# Side-chain edits in a minibinder for a DUF4402 protein

The target is a DUF4402 domain-containing protein from Pseudoalteromonas.

Target sequence: MKALFVFLGLFCSWCSQANIIHNADLSFGTIIVADPSVASSVVVSPGGGTSSSGSIHVIKKGHPAELLLESFPAGVYLNISTDLLNDQLAHSNLITAGKLSVTKLHHPARVFTDRDGRARLLIGGTLQSQASAALYVDGQYATTVSIEVSY

Starting binder sequence: GPVEVTVDENGIIRHRLIIPIYAFVFNFDVDRIREEARGKSKKIDKGRAEKVKERIIKYLIDQYANQVPDATEDDLQEFEDNLDAFLDRVFSQ

Predicted starting complex, target first:
């Protein structure tokens, strides 16, 4: 009798927890800046394509951010909001900020959950370089984005 | 990063997380690279261009592997192939 009640309580405690699985960051890939004096861009689409303009060459394609939404209410719209904490990417080792910025994030405003309370969220973006008389410092440039799922 | 969950006064449930955005950036002075590949005739020397390519590819593969430790062999091969094609375009003008 007592063991049965404890078992049922534990079983119910494991149900219905909404979760977000962070599968991938937003990556603009590996790029070459052939002429820093030319304002240039890189676009990563939510569908997975990477393209560039100006003097930027894409050597390795990036990928959208990917979030797996699980155990949300089934058959509902989830609202998606993004906020760049800093639109300028910072070099990992040196203070050379101000040369690369995310000017736009590409994602749906809402996603619809399936019968199991699941959805997949893909977030692309546009990276923009400012024209510069000096070369960029080689290496990794990074920033962060706040992503909010609401209902 | 951790997912933060809040409920506001209207009952709206918000799940919020922070994720990275990144790029790897490399620079080339195209005119300097072409000059390293020029022979005495002031035209691109195929032998020199190949040596310049080999040096740059080796350097960038090492930098990529150090910065992306989880890169697969397919990732490295794609990177090398794309870099080789880019450098061929540089030397063909």
């Amino acid at each position: 009798m007592k063991a049965l009640f404890v078992f049922l309580g534990l079983f119910c405690s494991w149900c219905s927890q909404a979760n977000i699985i962070h599968n991938a960051d937003l990556s603009f890939g590996t790029i070459i800046v052939a002429d820093p004096s030319v304002a240039s861009s890189v676009v990563v689409s939510p569908g997975g394509g990477t393209s560039s303009s100006g003097s930027i060459h894409v050597i390795k394609k990036g990928h959208p951010a990917e979030l797996l939404l699980e155990s949300f209410p089934a058959g509902v719209y989830l609202n998606i909001s993004t906020d760049l904490l800093n639109d300028q990417l910072a070099h990992s080792n040196l203070i050379t900020a101000g040369k690369l910025s995310v000017t736009k994030l590409h994602h749906p405003a809402r996603v619809f959950t399936d019968r199991d309370g699941r959805a997949r969220l893909l977030i692309g973006g546009t990276l923009q370089s400012q024209a510069s008389a000096a070369l960029y410092v080689d290496g990794q440039y990074a920033t962060t984005v706040s992503i909010e799922v609401s209902y | 990063g951790p997912v933060e969950v809040t409920v506001d006064e209207n009952g709206i449930i918000r799940h919020r997380l922070i994720i990275p955005i990144y790029a790897f950036v490399f620079n080339f002075d195209v005119d300097r690279i072409r000059e390293e590949a020029r022979g005495k005739s002031k035209k691109i020397d195929k032998g020199r261009a190949e040596k310049v390519k080999e040096r740059i590819i080796k350097y960038l593969i090492d930098q990529y592997a150090n910065q992306v430790p989880d890169a697969t062999e397919d990732d490295l091969q794609e990177f090398e192939d794309n870099l080789d094609a880019f450098l061929d375009r540089v030397f063909s003008q």

All structures and binding outcomes here come from computation, not measurement.

## Trial 1: R16H/Y22K/F24Y/D75P

Variant R16H/Y22K/F24Y/D75P is predicted to bind on par with the start, which remains the working design. Binder Lys22 trades tyrosine's packing for a salt bridge to target Asp25, while binder Pro75 gives up the bridge to target Lys60. These changes may offset each other. The other edits largely preserve their contacts.

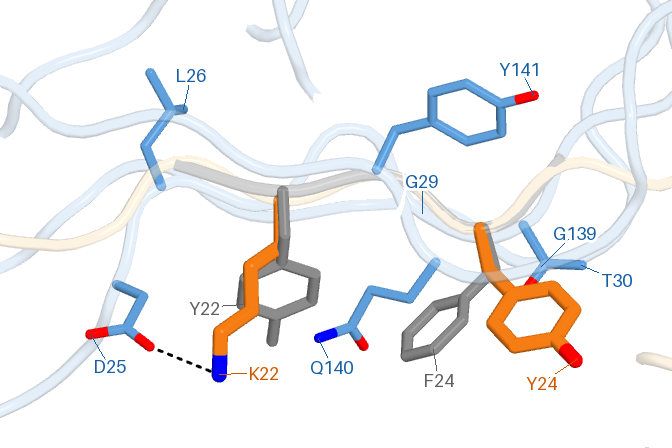
Y22K/F24Y near target Asp25, Thr30 and Gln140, with old side chains gray, new ones orange and target residues blue. The close-ups each come from a single predicted structure, whose polar contacts are dashed; the description keeps to bonds found in a majority of the models.

## Trial 2: N27I

N27I in the binder is expected to leave affinity intact, and is not kept. Isoleucine forfeits asparagine's side-chain hydrogen bonds to target Tyr136 and Asp138, but finds target Val33 and Val137. Nonpolar packing apparently can stand in for polar bonding beside this loop.

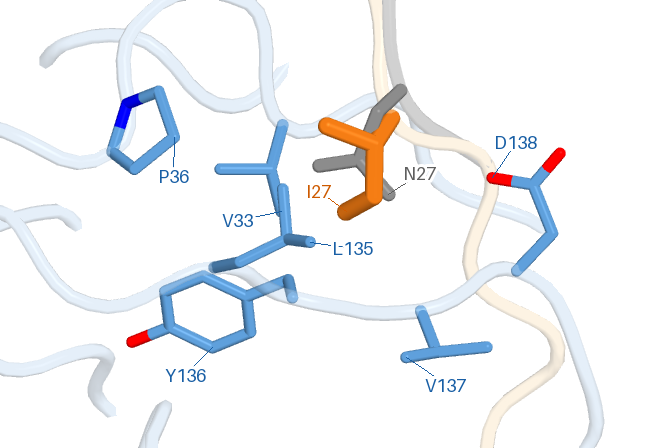
N27I among target Val33, Tyr136, Val137 and Asp138.

## Trial 3: I13V/F24V/F28Y/R89Y

With I13V/F24V/F28Y/R89Y, predicted affinity is retained, and the working design stands. Binder Val24 no longer reaches target Gln140, and binder Tyr28 loses touch with target Ile32. The edited strand positions all keep their backbone hydrogen bonds, which may explain the tolerance.

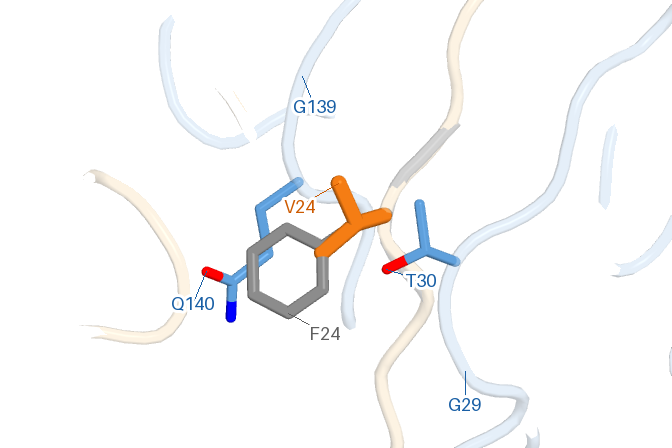
F24V beside target Thr30 and Gln140.

## Trial 4: F79I

The model estimates that F79I boosts binding, and the edit enters the working design. In the binder's third helix, phenylalanine lies against target Thr30 and Ile59, whereas isoleucine meets target Ile59 and Lys60. Binder Phe26 also gains target Ile32, although binder Leu-sized space is not otherwise tested here and binder Phe28 loses its backbone bond to target Val33. The smaller, branched side chain plausibly seats the helix better.

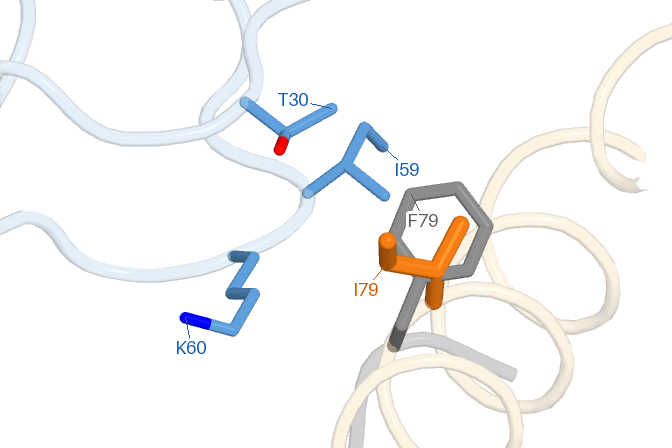
F79I with target Thr30, Ile59 and Lys60.

## Trial 5: I21Y/V25L/D75Y/E78V

Variant I21Y/V25L/D75Y/E78V shows a large predicted loss in affinity and is set aside. Binder Tyr21 brings a bulky, polar-tipped ring into a hydrophobic site, reaching target Leu84, Leu89 and the Asn86 backbone but losing target Phe28. Binder Leu25 touches more of the target than valine does, while D75Y removes the salt bridge to target Lys60. Crowding along the strand is a possible cause, but no edit is isolated.

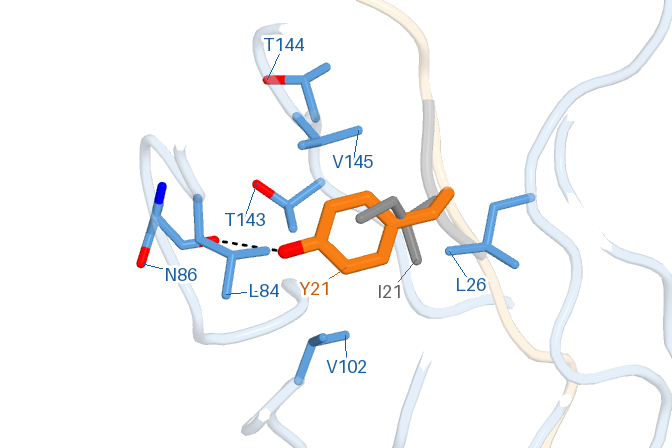
I21Y among target Leu26, Leu84, Asn86 and Val102.

## Trial 6: G1S/I21F

The G1S/I21F binder is modelled as about level with the working design, which is unchanged. Binder Phe21 exchanges target Phe28 and Val102 for target Leu84 and Leu105, so an aromatic ring seems acceptable here. G1S removes only a glancing contact with target His22.

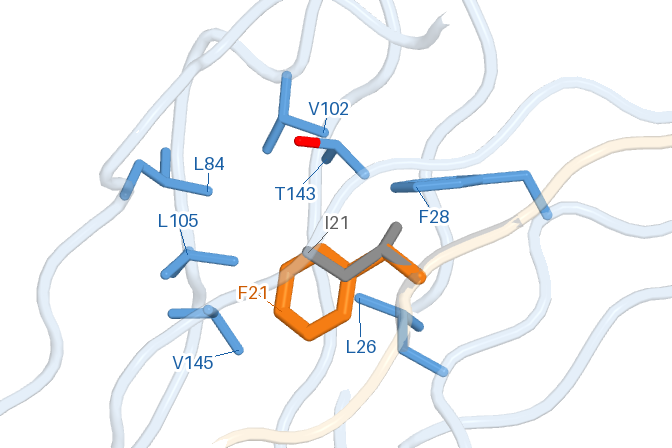
I21F among target Phe28, Leu84, Val102 and Leu105.

## Trial 7: A23I/F24N

A23I/F24N is expected to raise affinity for the target, and both edits are carried forward. Binder Ala23 offers only backbone pairing with target Tyr141. Isoleucine keeps this and extends to target Phe28, Ile31 and Leu127, while binder Asn24 preserves most of phenylalanine's contacts. Filling a hydrophobic hollow is the likelier source of the gain, though the edits are not tested apart.

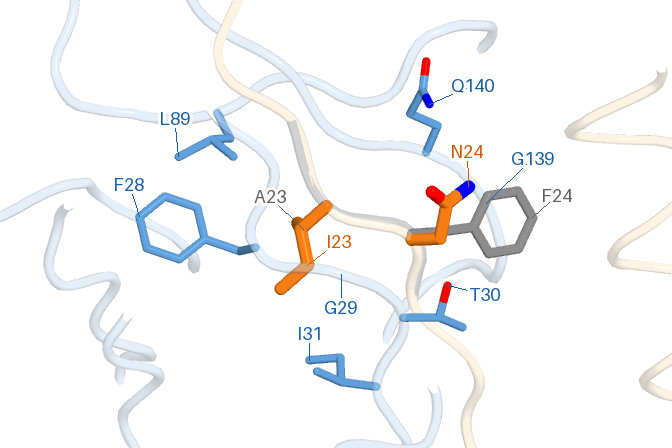
A23I/F24N with target Phe28, Thr30, Ile31 and Gln140.

## Trial 8: P20K/Y22P/N24F/N27M

With P20K/Y22P/N24F/N27M, predicted affinity falls far below that of the working design, and the edits are dropped. The pose shifts, with the strand apparently slipping by two residues. Binder Phe24 now pairs with target Leu26 and Phe28, formerly the partners of binder Tyr22, and binder Met27 occupies the site of binder Val25. Proline at position 22 is a reasonable suspect because it lacks the amide hydrogen used in strand pairing.

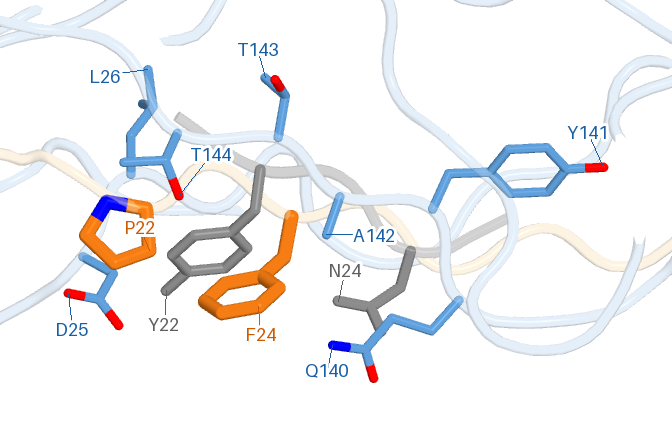
Y22P/N24F near target Asp25, Leu26 and Gln140, with the old binder laid onto the new pose.

## Trial 9: P20K/I23A/N24F/F28L

By the model's estimate, P20K/I23A/N24F/F28L does not change binding, so it is not adopted. Returning binder position 23 to alanine surrenders the packing against target Phe28, Ile31 and Leu127. Binder Lys20 adds contact with target Ala142 and a backbone hydrogen bond to target Asp25, and binder Leu28 still covers target Ile32. The accompanying edits may compensate for the emptied hollow.

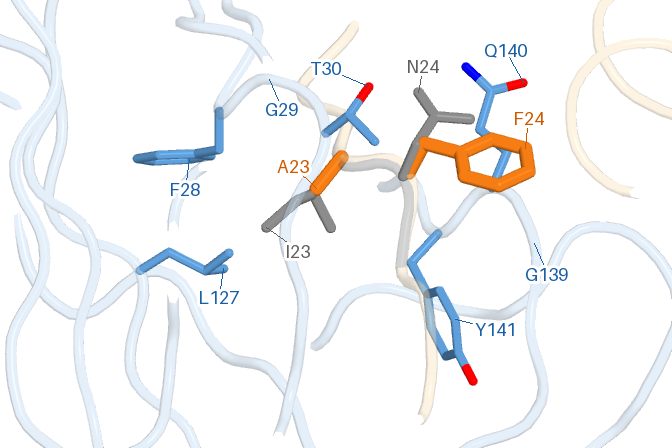
I23A/N24F with target Phe28, Thr30, Leu127 and Gln140.

## Trial 10: R14H/H15F/I18F/V25S

Variant R14H/H15F/I18F/V25S shows no appreciable change in computed affinity and is left behind. Binder His14 replaces the salt bridge to target Glu148 with a hydrogen bond. Binder Phe15 stays against target Phe72, binder Phe18 adds target Leu85, and binder Ser25 loses target Tyr136. Backbone pairing survives, and the small gains and losses may cancel.

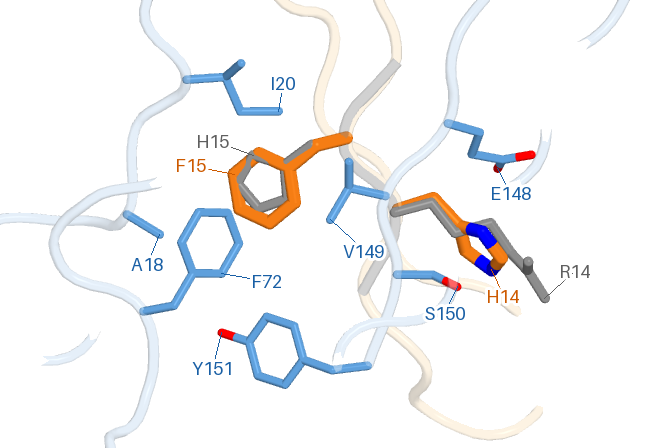
R14H/H15F near target Ile20, Phe72 and Glu148.

## Trial 11: N24F/N27Q/F28L/L83A

The N24F/N27Q/F28L/L83A binder is predicted to be tighter than the working design, and replaces it. Binder Gln27, one methylene longer than asparagine, hydrogen-bonds to the backbones of both target Val33 and Tyr136 and adds packing with target Pro36 and Leu135, though it gives up a side-chain bond to target Asp138. Binder Phe24 regains target Gly139, while contacts at binder positions 28 and 83 change little. Glutamine's bridge between separate target segments may help, but the credit belongs to the set.

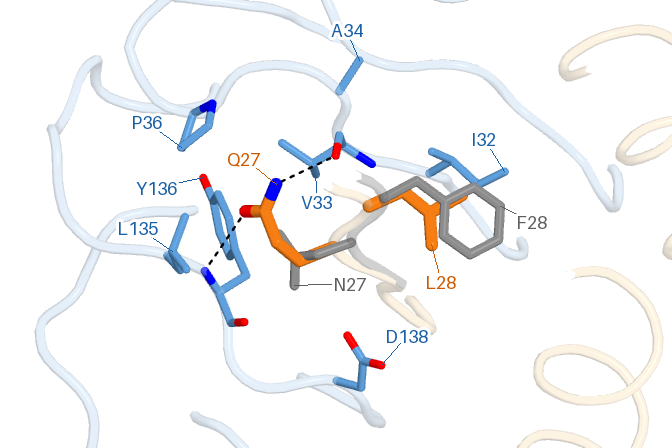
N27Q/F28L with target Ile32, Val33, Pro36 and Tyr136.

## Trial 12: Y22L/V25P

Y22L/V25P is expected to leave affinity intact, and the working design stands. Binder Leu22 loses target Ser27, and binder Pro25 loses target Tyr136 but still bonds to the backbone of target Gly139. Proline may be tolerated here because this position can pair through its carbonyl oxygen.

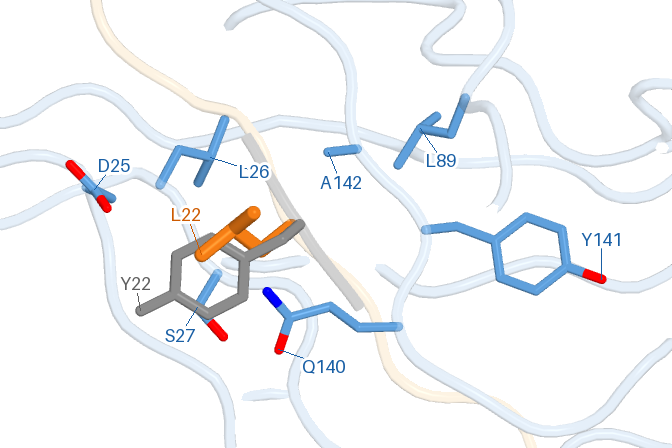
Y22L beside target Asp25, Ser27, Gln140 and Ala142.

## Trial 13: Q67N

With Q67N, modelled affinity holds at its previous level, and the edit is not kept. Gln67, in the binder's second helix, only grazes target Gly139, and the shorter asparagine makes no lasting contact. Little seems to depend on this peripheral touch.

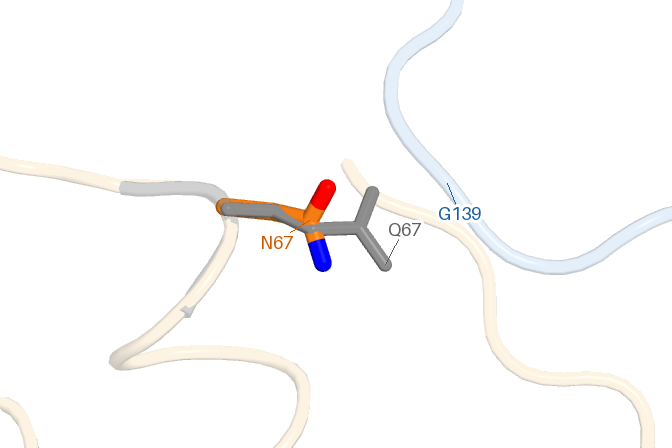
Q67N near target Gly139.

## Trial 14: Y22S/Q27M

The model estimates that Y22S/Q27M leaves binding about the same, so neither edit is adopted. Binder Ser22 sheds most of tyrosine's packing but stays paired with target Leu26 and Phe28. Binder Met27 keeps glutamine's packing partners without its side-chain hydrogen bonds, which suggests that those bonds are dispensable.

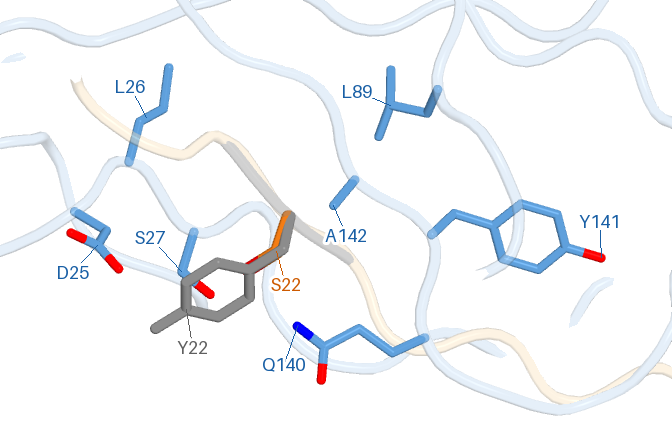
Y22S beside target Asp25, Leu26 and Gln140.

## Trial 15: R14W/I23F/F26L/N82M

Variant R14W/I23F/F26L/N82M brings a predicted loss in affinity and is discarded. Binder Phe23 reaches further than isoleucine, to target Leu89 and Leu100. However, R14W removes the salt bridge to target Glu148, N82M removes a hydrogen bond to the target Ile59 backbone, and F26L loses most of its packing along with the backbone bond to target Val33. Either these losses or overfilling at position 23 could be responsible.

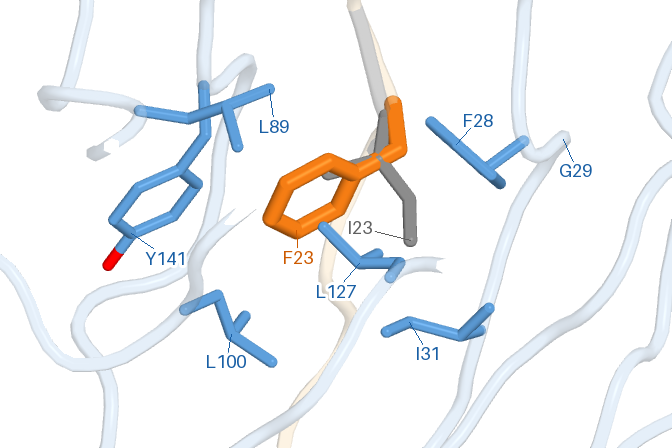
I23F among target Phe28, Ile31, Leu89, Leu100 and Leu127.

## Trial 16: R14K/I19F/P20W/Q27L

The R14K/I19F/P20W/Q27L binder is predicted to match the working design, which stays in place. Binder Phe19 adds target Ala65 and Ile123, and binder Trp20 spreads over target Ala142 to Thr144. Meanwhile, binder Lys14 lacks the salt bridge to target Glu148, and binder Leu27 cannot make glutamine's side-chain hydrogen bonds. The broader packing may merely repay these losses.

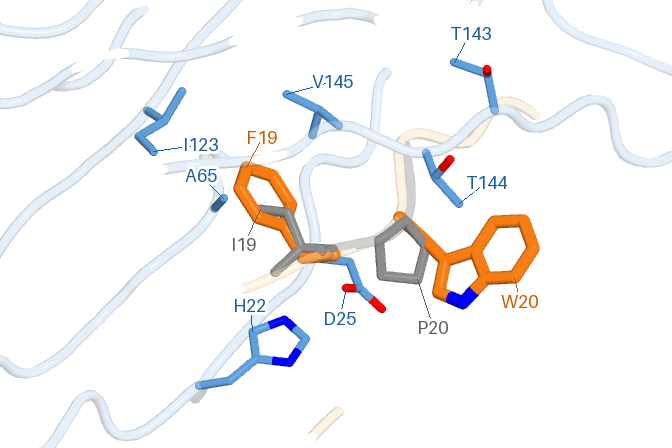
I19F/P20W with target Asp25, Ala65, Ile123 and Thr144.

## Trial 17: Y22I/I23M/L28Y/D75R

Y22I/I23M/L28Y/D75R is expected to lower affinity sharply, and is not carried forward. Binder Arg75 puts a positive charge beside target Lys60, where aspartate forms a salt bridge. The edited strand residues keep their backbone bonds, with binder Ile22 packing less and binder Met23 adding target Leu89. Charge repulsion is the most evident explanation, although the other edits may contribute.

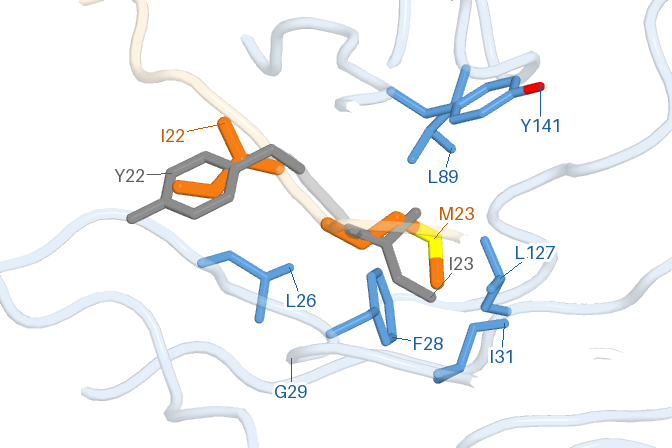
Y22I/I23M near target Phe28, Ile31, Leu89 and Leu127.

## Trial 18: I12L/I21T

With I12L/I21T, predicted affinity is retained, and the working design is unchanged. Binder Thr21 loses packing with target Phe28 and Val102 but hydrogen-bonds to the backbone of target Leu26. Binder Leu12 rests more fully against target Ser150 and Tyr151. A satisfied hydroxyl and this extra contact may make up for the lost hydrophobic surface.

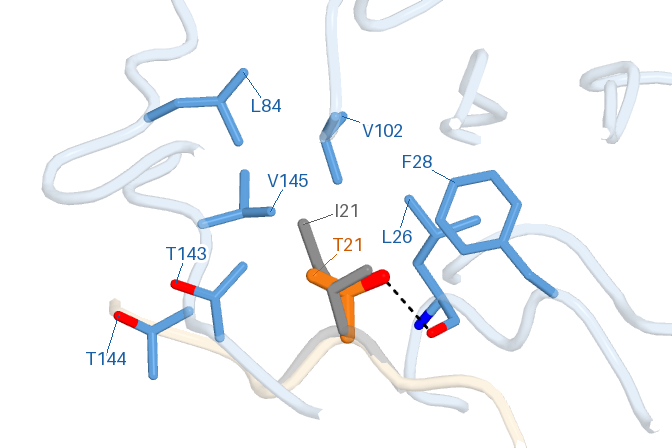
I21T among target Leu26, Phe28, Val102 and Thr143.

## The final design

The best design overall comes from trial 11 and is predicted to bind far better than the start. It carries A23I/N27Q/F28L/F79I/L83A, with position 24 back at phenylalanine.

Final sequence: GPVEVTVDENGIIRHRLIIPIYIFVFQLDVDRIREEARGKSKKIDKGRAEKVKERIIKYLIDQYANQVPDATEDDLQEIEDNADAFLDRVFSQ

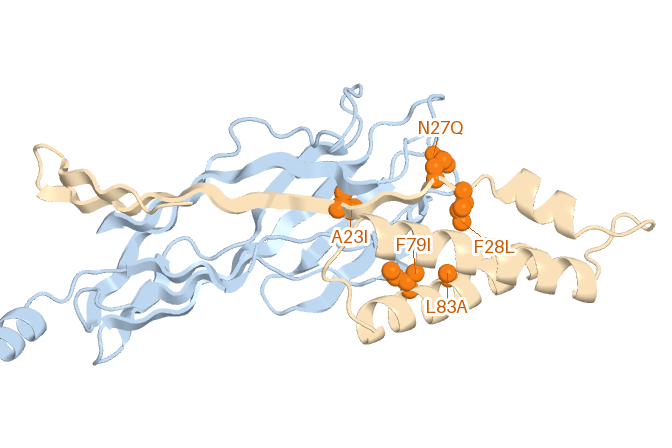
The final complex, with the target pale blue, the binder pale orange and side chains that differ from the start as orange spheres.

## What this target wants from a binder

The predictions favor a long binder strand, from position 13 to 28, held in register by backbone hydrogen bonds to target Leu26 through Val33 on one side and target Gly139 through Tyr151 on the other. Binder positions 17, 19, 21, 23 and 25 meet hydrophobic target residues and are well served by medium aliphatic side chains. Isoleucine is the best-supported choice at 23, while 21 also accepts phenylalanine or threonine. Binder positions 22, 24 and 27 tolerate varied side chains as long as the pairing holds. The best design has glutamine at 27 and keeps phenylalanine at 26.

On the binder's third helix, the predictions favor isoleucine over phenylalanine at 79, the only gain traced to a single edit. Binder Asp75 complements target Lys60, although one variant loses this salt bridge without a net penalty.

The warnings come from combined edits and are less certain. They argue against proline at binder position 22, positive charge beside target Lys60, tyrosine at binder position 21, and phenylalanine or methionine at 23. Larger side chains often touch more of this target without improving predicted affinity.